# Shaping a minibinder for an archaeal proteasome β subunit

The target is a proteasome β subunit from Euryarchaeota, part of the barrel-shaped complex that degrades proteins in the cell. The binding site spans the exposed face of a helix and the strands beside it. No experimental measurements underlie the structures or binding outcomes described here; all are predictions.

Target sequence: MNDKDRLKGTTTVGVTCKDGIVFATERRASMGNLIAHKVADKIFKIDDHIGATIAGSVSDAQKLMGYISAEVALYRLRNGAPMSVEAAANMTSNILHASRFYPYYVQTLLGGVDEKGPALFSLDPSGGVIKDLMISTGSGSPVAYGVLEDRYNQEMDIEEGTSVVIRAIKAAMERDTYSGNGIKVATITKEEGFKILPDDEVAKKIEELN

Starting binder, 72 residues: MKIFDFFTDDEIIDLINEVIENHGFKPLTEKQKQYIVNVIKDKLGESYYFDSKEENREFLLDFLAYFIKRYQ

Folding the sequences together gives this model.
């Protein structure tokens, strides 16, 4: 199994809402010694106001998240203020680009809320950065984008956005060649910061869509 | 799982000591070590990270090596 196949893992979605960011990712069942694919589908807290999703190699994700989290923590210590979401994205890009000849085999979404409002970024292994209102990655992303293009708008609140991302992931899971075992959701708002939704709350929202 | 589902404060202190020794960093006072524990709790404690203690240990070692080098 090569590292490029690891980037084709589960489907991940991020959207900007009026009052924050919603991230969602599917969980995939392990297939023998493929437990590393579960790690590749994680949502990470970077700081109170910044979160990220990482898909790819476990060891590369460990290093990248360690470095980003440390830099963001040091920034707050040194400056007495949180790093902006865009600055965090650019810093992540620099880390990835510095290793472009020995790339981190990861696909990253990074987003959060700062004084400029909600912001969402996609970062590829070479350090390329794309800012967008809605982003999906992974093997089911064409299906997820179909749902997002039909149902998403930027004036949605977090509750509406959560429902839309769950619909997008659910649709992608039904069309994926690899059966998923659940959905993880995280929200980032100015008032509550980074929160991972409890599994039972996500299950209730899934039922409400029918 | 949250990172503090896997580690106590004392275990994080042990990881700090391991990083200092392995990297040849300047010794830290116990007050400085506790400060770093508090930074981890404050910034990473609500995080959804890796599935196993071993994977989260590797993450913390990378975090601590990067952080301590620049903290000093």
């Amino acid at each position: 199994m090569n590292d490029k196949d690891r980037l084709k893992g589960t489907t991940t979605v991020g959207v900007t809402c009026k009052d924050g960011i919603v991230f969602a990712t599917e969980r995939r069942a392990s297939m023998g010694n493929l437990i590393a694919h579960k790690v590749a589908d994680k949502i990470f807290k970077i700081d109170d106001h910044i979160g990220a999703t990482i898909a790819g190699s476990v060891s590369d994700a460990q290093k990248l998240m360690g470095y980003i989290s440390a830099e963001v923590a040091l920034y707050r210590l040194r400056n007495g203020a949180p790093m902006s979401v865009e600055a965090a994205a650019n810093m992540t890009s620099n880390i990835l680009h510095a290793s472009r000849f020995y790339p981190y085999y990861v696909q990253t979404l990074l987003g959060g809320v700062d004084e400029k409002g909600p912001a969402l970024f996609s970062l590829d292994p070479s350090g390329g950065v794309i800012k967008d209102l809605m982003i999906s990655t992974g093997s089911g992303s064409p299906v997820a984008y179909g749902v997002l293009e039909d149902r998403y708008n930027q004036e949605m609140d977090i509750e509406e956005g959560t429902s839309v991302v769950i619909r997008a992931i659910k649709a992608a899971m039904e069309r994926d060649t690899y059966s998923g075992n659940g959905i993880k959701v995280a929200t980032i708002t100015k008032e509550e910061g980074f929160k991972i939704l409890p599994d039972d709350e996500v299950a209730k929202k899934i039922e409400e869509l029918n | 799982m949250k990172i503090f589902d896997f580690f106590t404060d004392d275990e994080i202190i042990d990881l700090i000591n391991e990083v200092i020794e392995n990297h040849g960093f300047k010794p830290l006072t116990e007050k400085q070590k506790q400060y770093i524990v508090n930074v981890i709790k404050d910034k990473l404690g609500e995080s959804y990270y890796f599935d196993s203690k071993e994977e989260n240990r590797e993450f913390l070692l990378d975090f601590l090596a990067y952080f301590i080098k620049r903290y000093q």

In the starting model, the binder's third helix lays F59, F63, Y66, F67, R70 and Y71 along the target helix, roughly from M65 to R78. The binder's second helix contributes Y35 and K43, and the loop that follows it lies near target K42, F44 and K45. Each step makes a change to the binder and is compared with the best design so far.

## 1. R70->M

Following R70->M, the complex shows impaired predicted binding, and the change is dropped. Binder R70 lies against target L74 and makes a backbone hydrogen bond with target R78. The methionine variant has no reliable pose, so its contacts cannot be read. Methionine keeps a long, flexible chain but lacks the charged tip, which may matter with the acidic target E71 nearby.

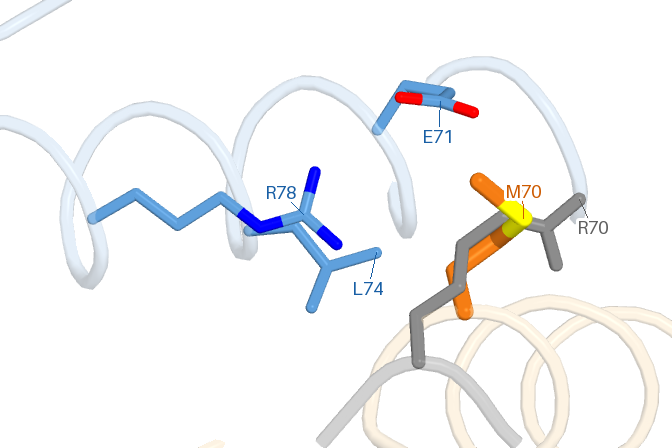
R70->M near target E71, L74 and R78, with the old side chain in gray, the new one in orange and target residues in blue. The close-ups each come from a single predicted structure, whose polar contacts are dashed; the description keeps to bonds found in a majority of the models.

## 2. S47->T

The prediction for S47->T points to a possible affinity gain, and the change is carried forward. Serine in this binder loop only grazes target K45, while threonine also brushes target I196. It keeps the hydroxyl and adds a methyl group, which plausibly suits a nonpolar neighbor. Such light contacts offer only a partial explanation.

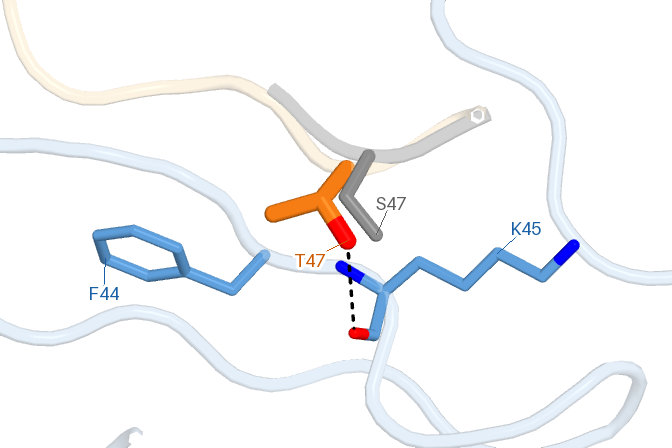
S47->T beside target F44 and K45.

## 3. F59->K

Predicted affinity decreases sharply after F59->K, relative to the best design so far. Binder F59 rests on target Q62, M65 and G66, and the model cannot place the lysine variant with confidence. Glycine has no side chain, so G66 leaves a flat patch on the target helix that a ring can cover. A thin, charged lysine is probably a poor substitute, and F59 stays.

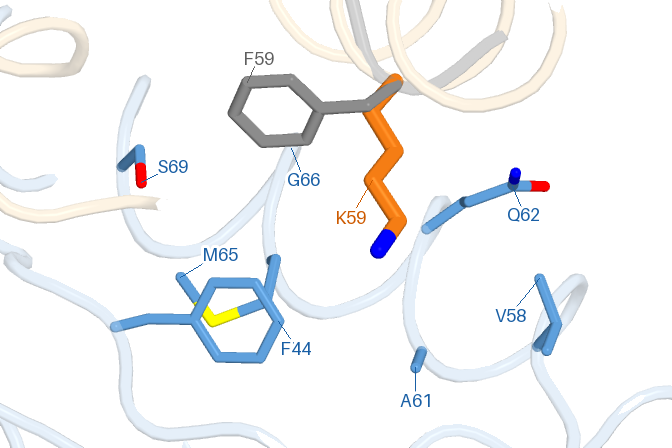
F59->K, with the variant superimposed on the earlier pose, near target Q62, M65 and G66.

## 4. Y48->H

With Y48->H, the modelled complex binds less well, so tyrosine is retained. Binder Y48 makes only glancing contact with target K42 and K184, and the histidine variant lacks a dependable pose. Those contacts do not explain the loss. The larger, less polar tyrosine ring may help shape the loop.

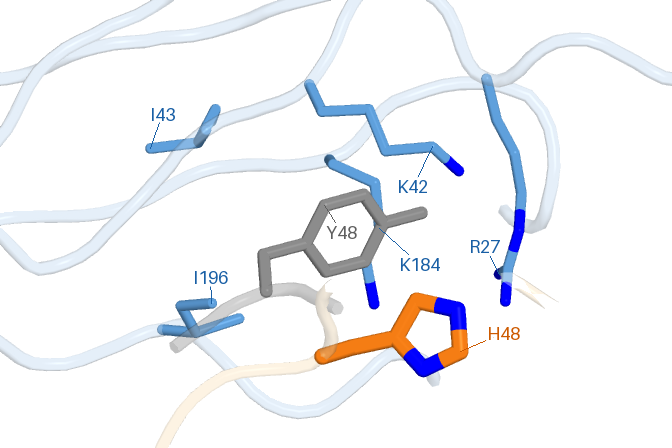
Y48->H near target K42, I43 and K184.

## 5. Y71->L

Y71->L signals a possible large loss of predicted affinity and is set aside. Binder Y71, at the end of the third helix, sits against target L77. Leucine would seem a natural partner for another leucine, yet the variant has no convincing pose. Hydrophobicity alone is apparently insufficient, and the ring's reach and breadth may be what count.

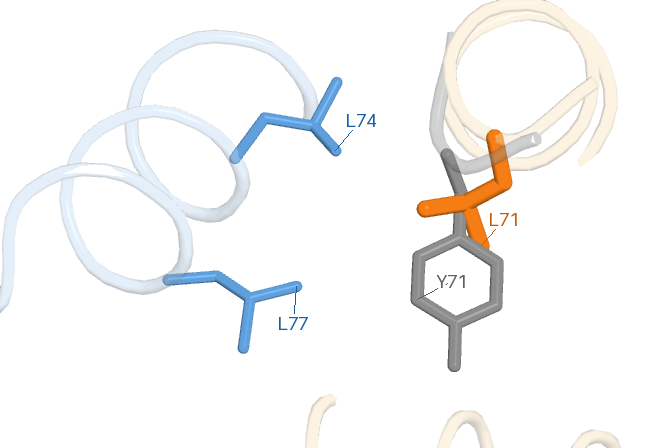
Y71->L beside target L74 and L77.

## 6. Y66->M

Computed affinity falls steeply after Y66->M, and the best design so far stands. Binder Y66 does two jobs: it packs against target Y67, A70 and E71, and it hydrogen bonds to E71. Methionine offers neither a flat ring nor a hydroxyl, and the variant's placement is uncertain. This change cannot show which feature matters more.

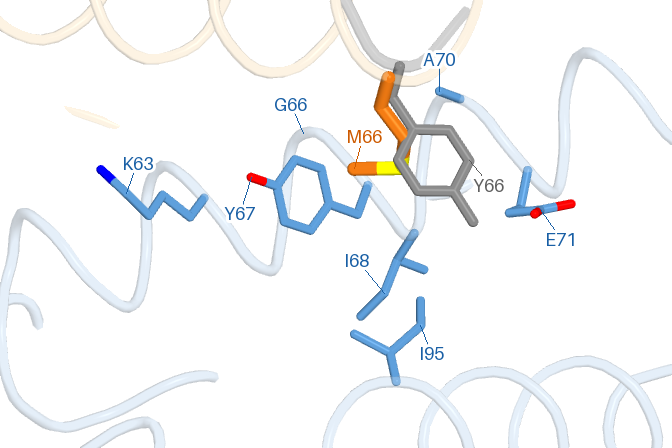
Y66->M, with the variant superimposed on the earlier pose, near target Y67, A70 and E71.

## 7. F67->L

Following F67->L, predicted binding is severely impaired, so phenylalanine remains. Binder F67 covers target A70, A73 and L74, whereas the leucine variant finds no reliable pose. The two alanines form a low, nonpolar stretch of the helix. A smaller side chain probably cannot reach across it as well.

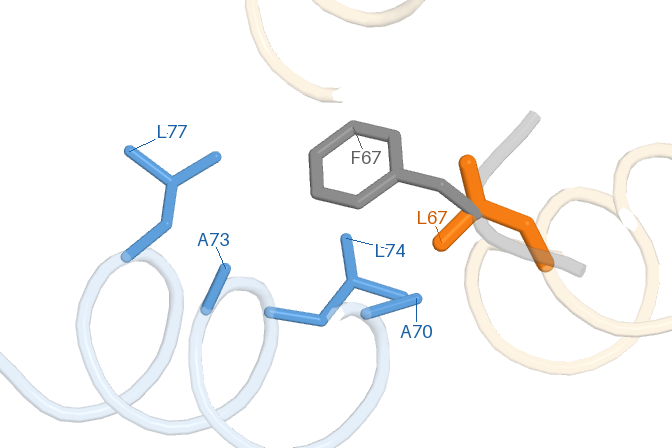
F67->L against target A70, A73, L74 and L77.

## 8. Y49->D

The model indicates a possible affinity loss for Y49->D, which is not kept. In the current pose, binder Y49 just skims target K42. Aspartate makes a backbone hydrogen bond with that lysine but no salt bridge. The loop thus seems to give up a ring and take on a charge without gaining a charge pair in return.

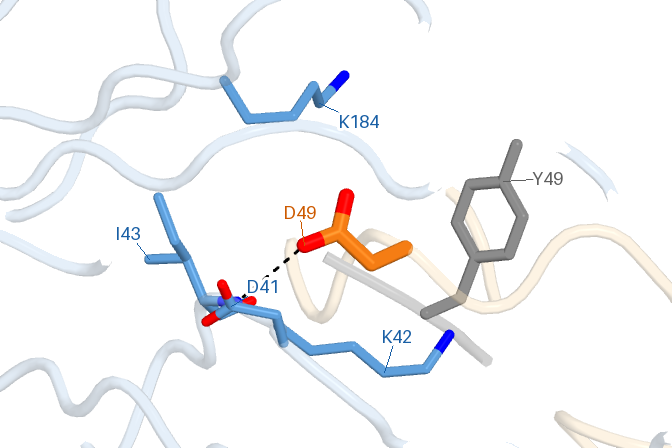
Y49->D near target D41, K42 and K184.

## 9. Y48->R

Affinity is expected to decrease greatly with Y48->R, and tyrosine again stays. The variant cannot be positioned with confidence. Arginine brings a positive charge to a binder position that lightly touches target K42 and K184, so repulsion is plausible. Because histidine also fares worse here, loss of the tyrosine itself probably contributes.

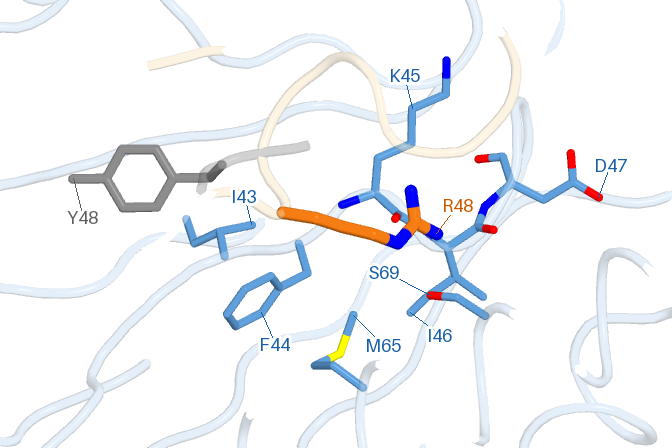
Y48->R, with the variant superimposed on the earlier pose, near target F44, K45, M65 and S69.

## 10. K43->N

After K43->N, the complex shows much stronger predicted binding, and this variant becomes the best design so far. Binder K43, in the second helix, forms a salt bridge with target D48 but also lies close to the like charge of target R76. The shorter, neutral asparagine gives up both and packs against target I46.

The whole pose shifts as well. Binder Y35 gains a hydrogen bond to the backbone of target A73, binder D42 gains a backbone hydrogen bond with target K45, and binder T47 settles against target I43. Relief of repulsion and a better fit may both contribute. A salt bridge can be worth surrendering if the rest of the interface then seats better.

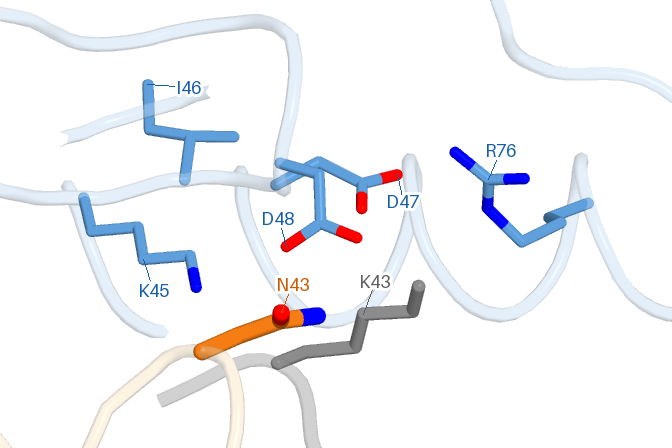
K43->N near target I46, D48 and R76.

## 11. Y49->E

Y49->E registers as a possible gain in predicted affinity and is adopted. In the shifted pose, binder Y49 makes a backbone hydrogen bond with target Q62. Glutamate preserves it and adds a salt bridge with target K42. Binder F50 and F59 also come to rest on Q62, while binder R70 loses its packing against target E71.

The new charge pair is a likely source of the gain. Aspartate formed no such bridge in step 8, but that step preceded the shift, so the two acids are not directly comparable from these results.

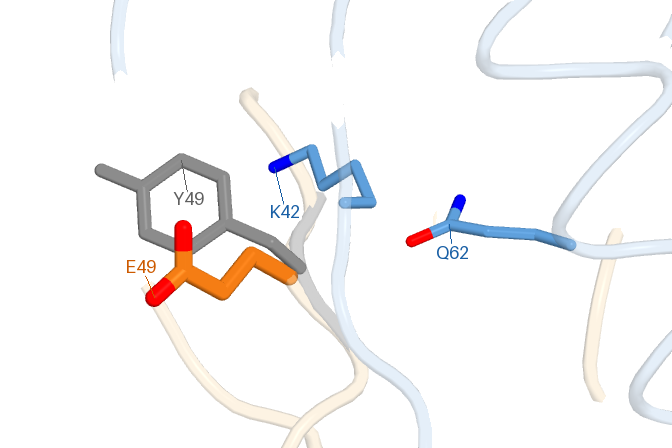
Y49->E beside target K42 and Q62.

## 12. T47->W

Against the best design so far, T47->W causes a large decrease in predicted affinity and is discarded. Binder T47 now nestles among target I43, F44, F194 and I196 and hydrogen bonds to the backbone of target K45. The tryptophan variant has no trustworthy pose. The surroundings are hydrophobic, but a double ring is probably too bulky for them and cannot mimic threonine's small hydroxyl.

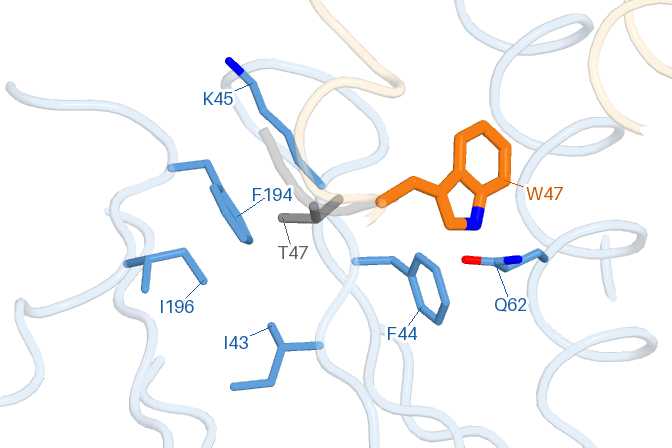
T47->W, with the variant superimposed on the earlier pose, among target I43, F44, K45, F194 and I196.

## 13. F59->V

Following F59->V, modelled binding is far weaker, and the ring is kept. Binder F59 spans target Q62 and G66, but valine reaches only Q62. Binder D62 also loses its packing and hydrogen bond with target Y67, and binder Y48 trades a hydrogen bond to the backbone of target M65 for one to that of Q62. New contacts from binder N43 and T47 do not compensate. Taken with the lysine result, this suggests that position 59 needs a broad nonpolar face over G66.

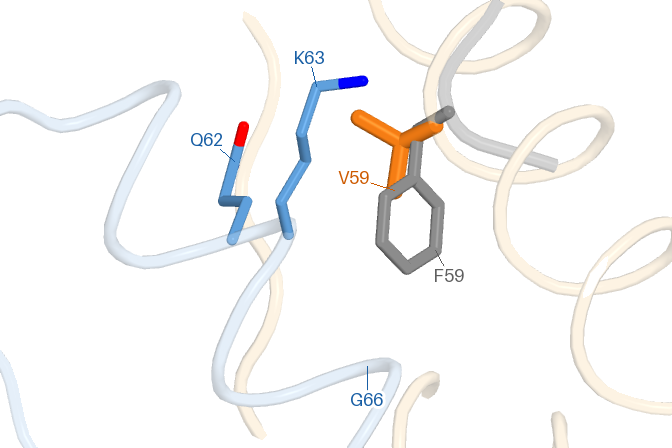
F59->V near target Q62, K63 and G66.

## 14. F63->M

The prediction for F63->M warns of a possible large affinity loss, so phenylalanine stays. Binder F63 lies across target G66 and A70, one helical turn apart, while methionine touches only G66. A rigid ring appears to cover these small residues better than a flexible chain does.

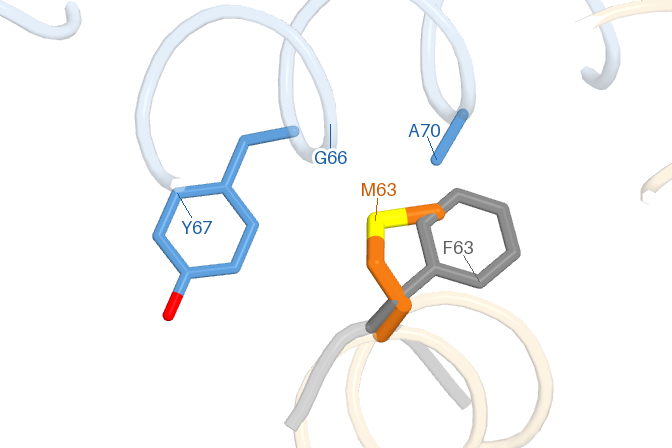
F63->M against target G66, Y67 and A70.

## 15. E49->D

Predicted affinity decreases sharply after E49->D, and glutamate is retained. Binder E49 has a salt bridge with target K42 and a backbone hydrogen bond with target Q62. Aspartate, shorter by one methylene group, loses both, although it packs against K42 and makes a backbone hydrogen bond with it. Binder D42 and T47 also lose their hydrogen bonds with target K45, and binder N43 leaves target I46.

Aspartate has now failed to form the salt bridge in both backgrounds. The acid apparently needs glutamate's length to pair with K42 while the neighboring contacts stay in place.

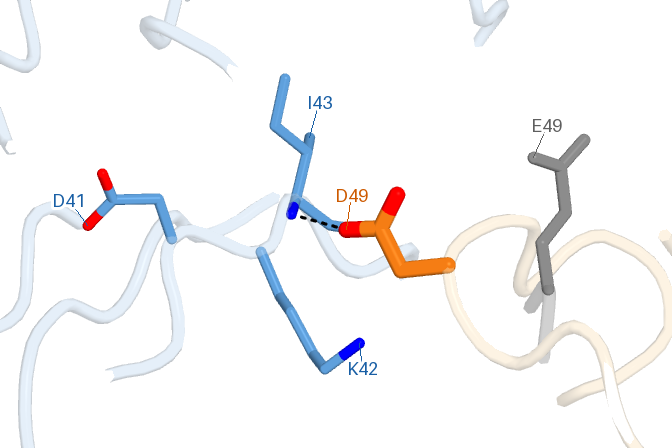
E49->D, with the earlier binder superimposed on the new pose, near target D41, K42 and I43.

## The resulting design

The best design overall comes from step 11 and carries K43->N/S47->T/Y49->E. It has a confidently modelled interface and is predicted to bind far better than the starting design.

Final binder: MKIFDFFTDDEIIDLINEVIENHGFKPLTEKQKQYIVNVIKDNLGETYEFDSKEENREFLLDFLAYFIKRYQ

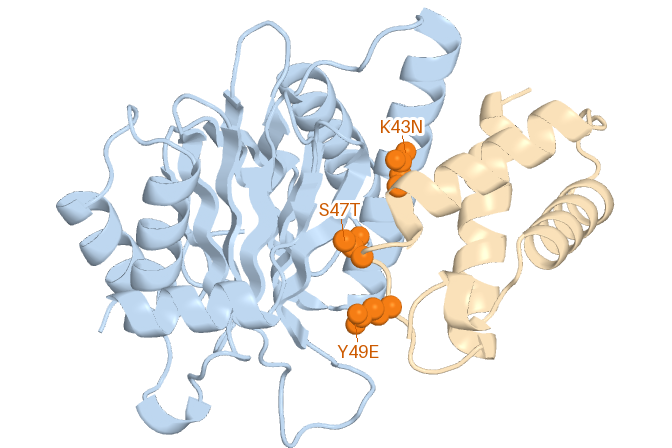
The final complex, with the target in pale blue, the binder in pale orange and the side chains that differ from the start as orange spheres.

## What this target wants from a binder

Along the target helix, the predictions favor aromatic rings. Binder F59, F63 and F67 cover the shallow surface around target G66 and A70, Y66 adds packing and a hydrogen bond to target E71, and Y71 rests on target L74 and L77. Arginine is preferred to methionine at binder position 70, and in the final model it forms a salt bridge with target E71.

Toward the strands, the predictions favor closely matched size and charge. Binder position 43 suits a short, neutral asparagine beside target I46, and position 47 suits a compact threonine against target I43, F44, F194 and I196. Position 48 does best as tyrosine, which ends up against target F44, Q62 and M65. Position 49 suits a glutamate that reaches target K42.

The models argue against replacing the third helix's interface rings with smaller or more flexible side chains, placing lysine at binder position 43 near target R76, putting tryptophan at 47, using histidine or arginine at 48, or shortening the acid at 49.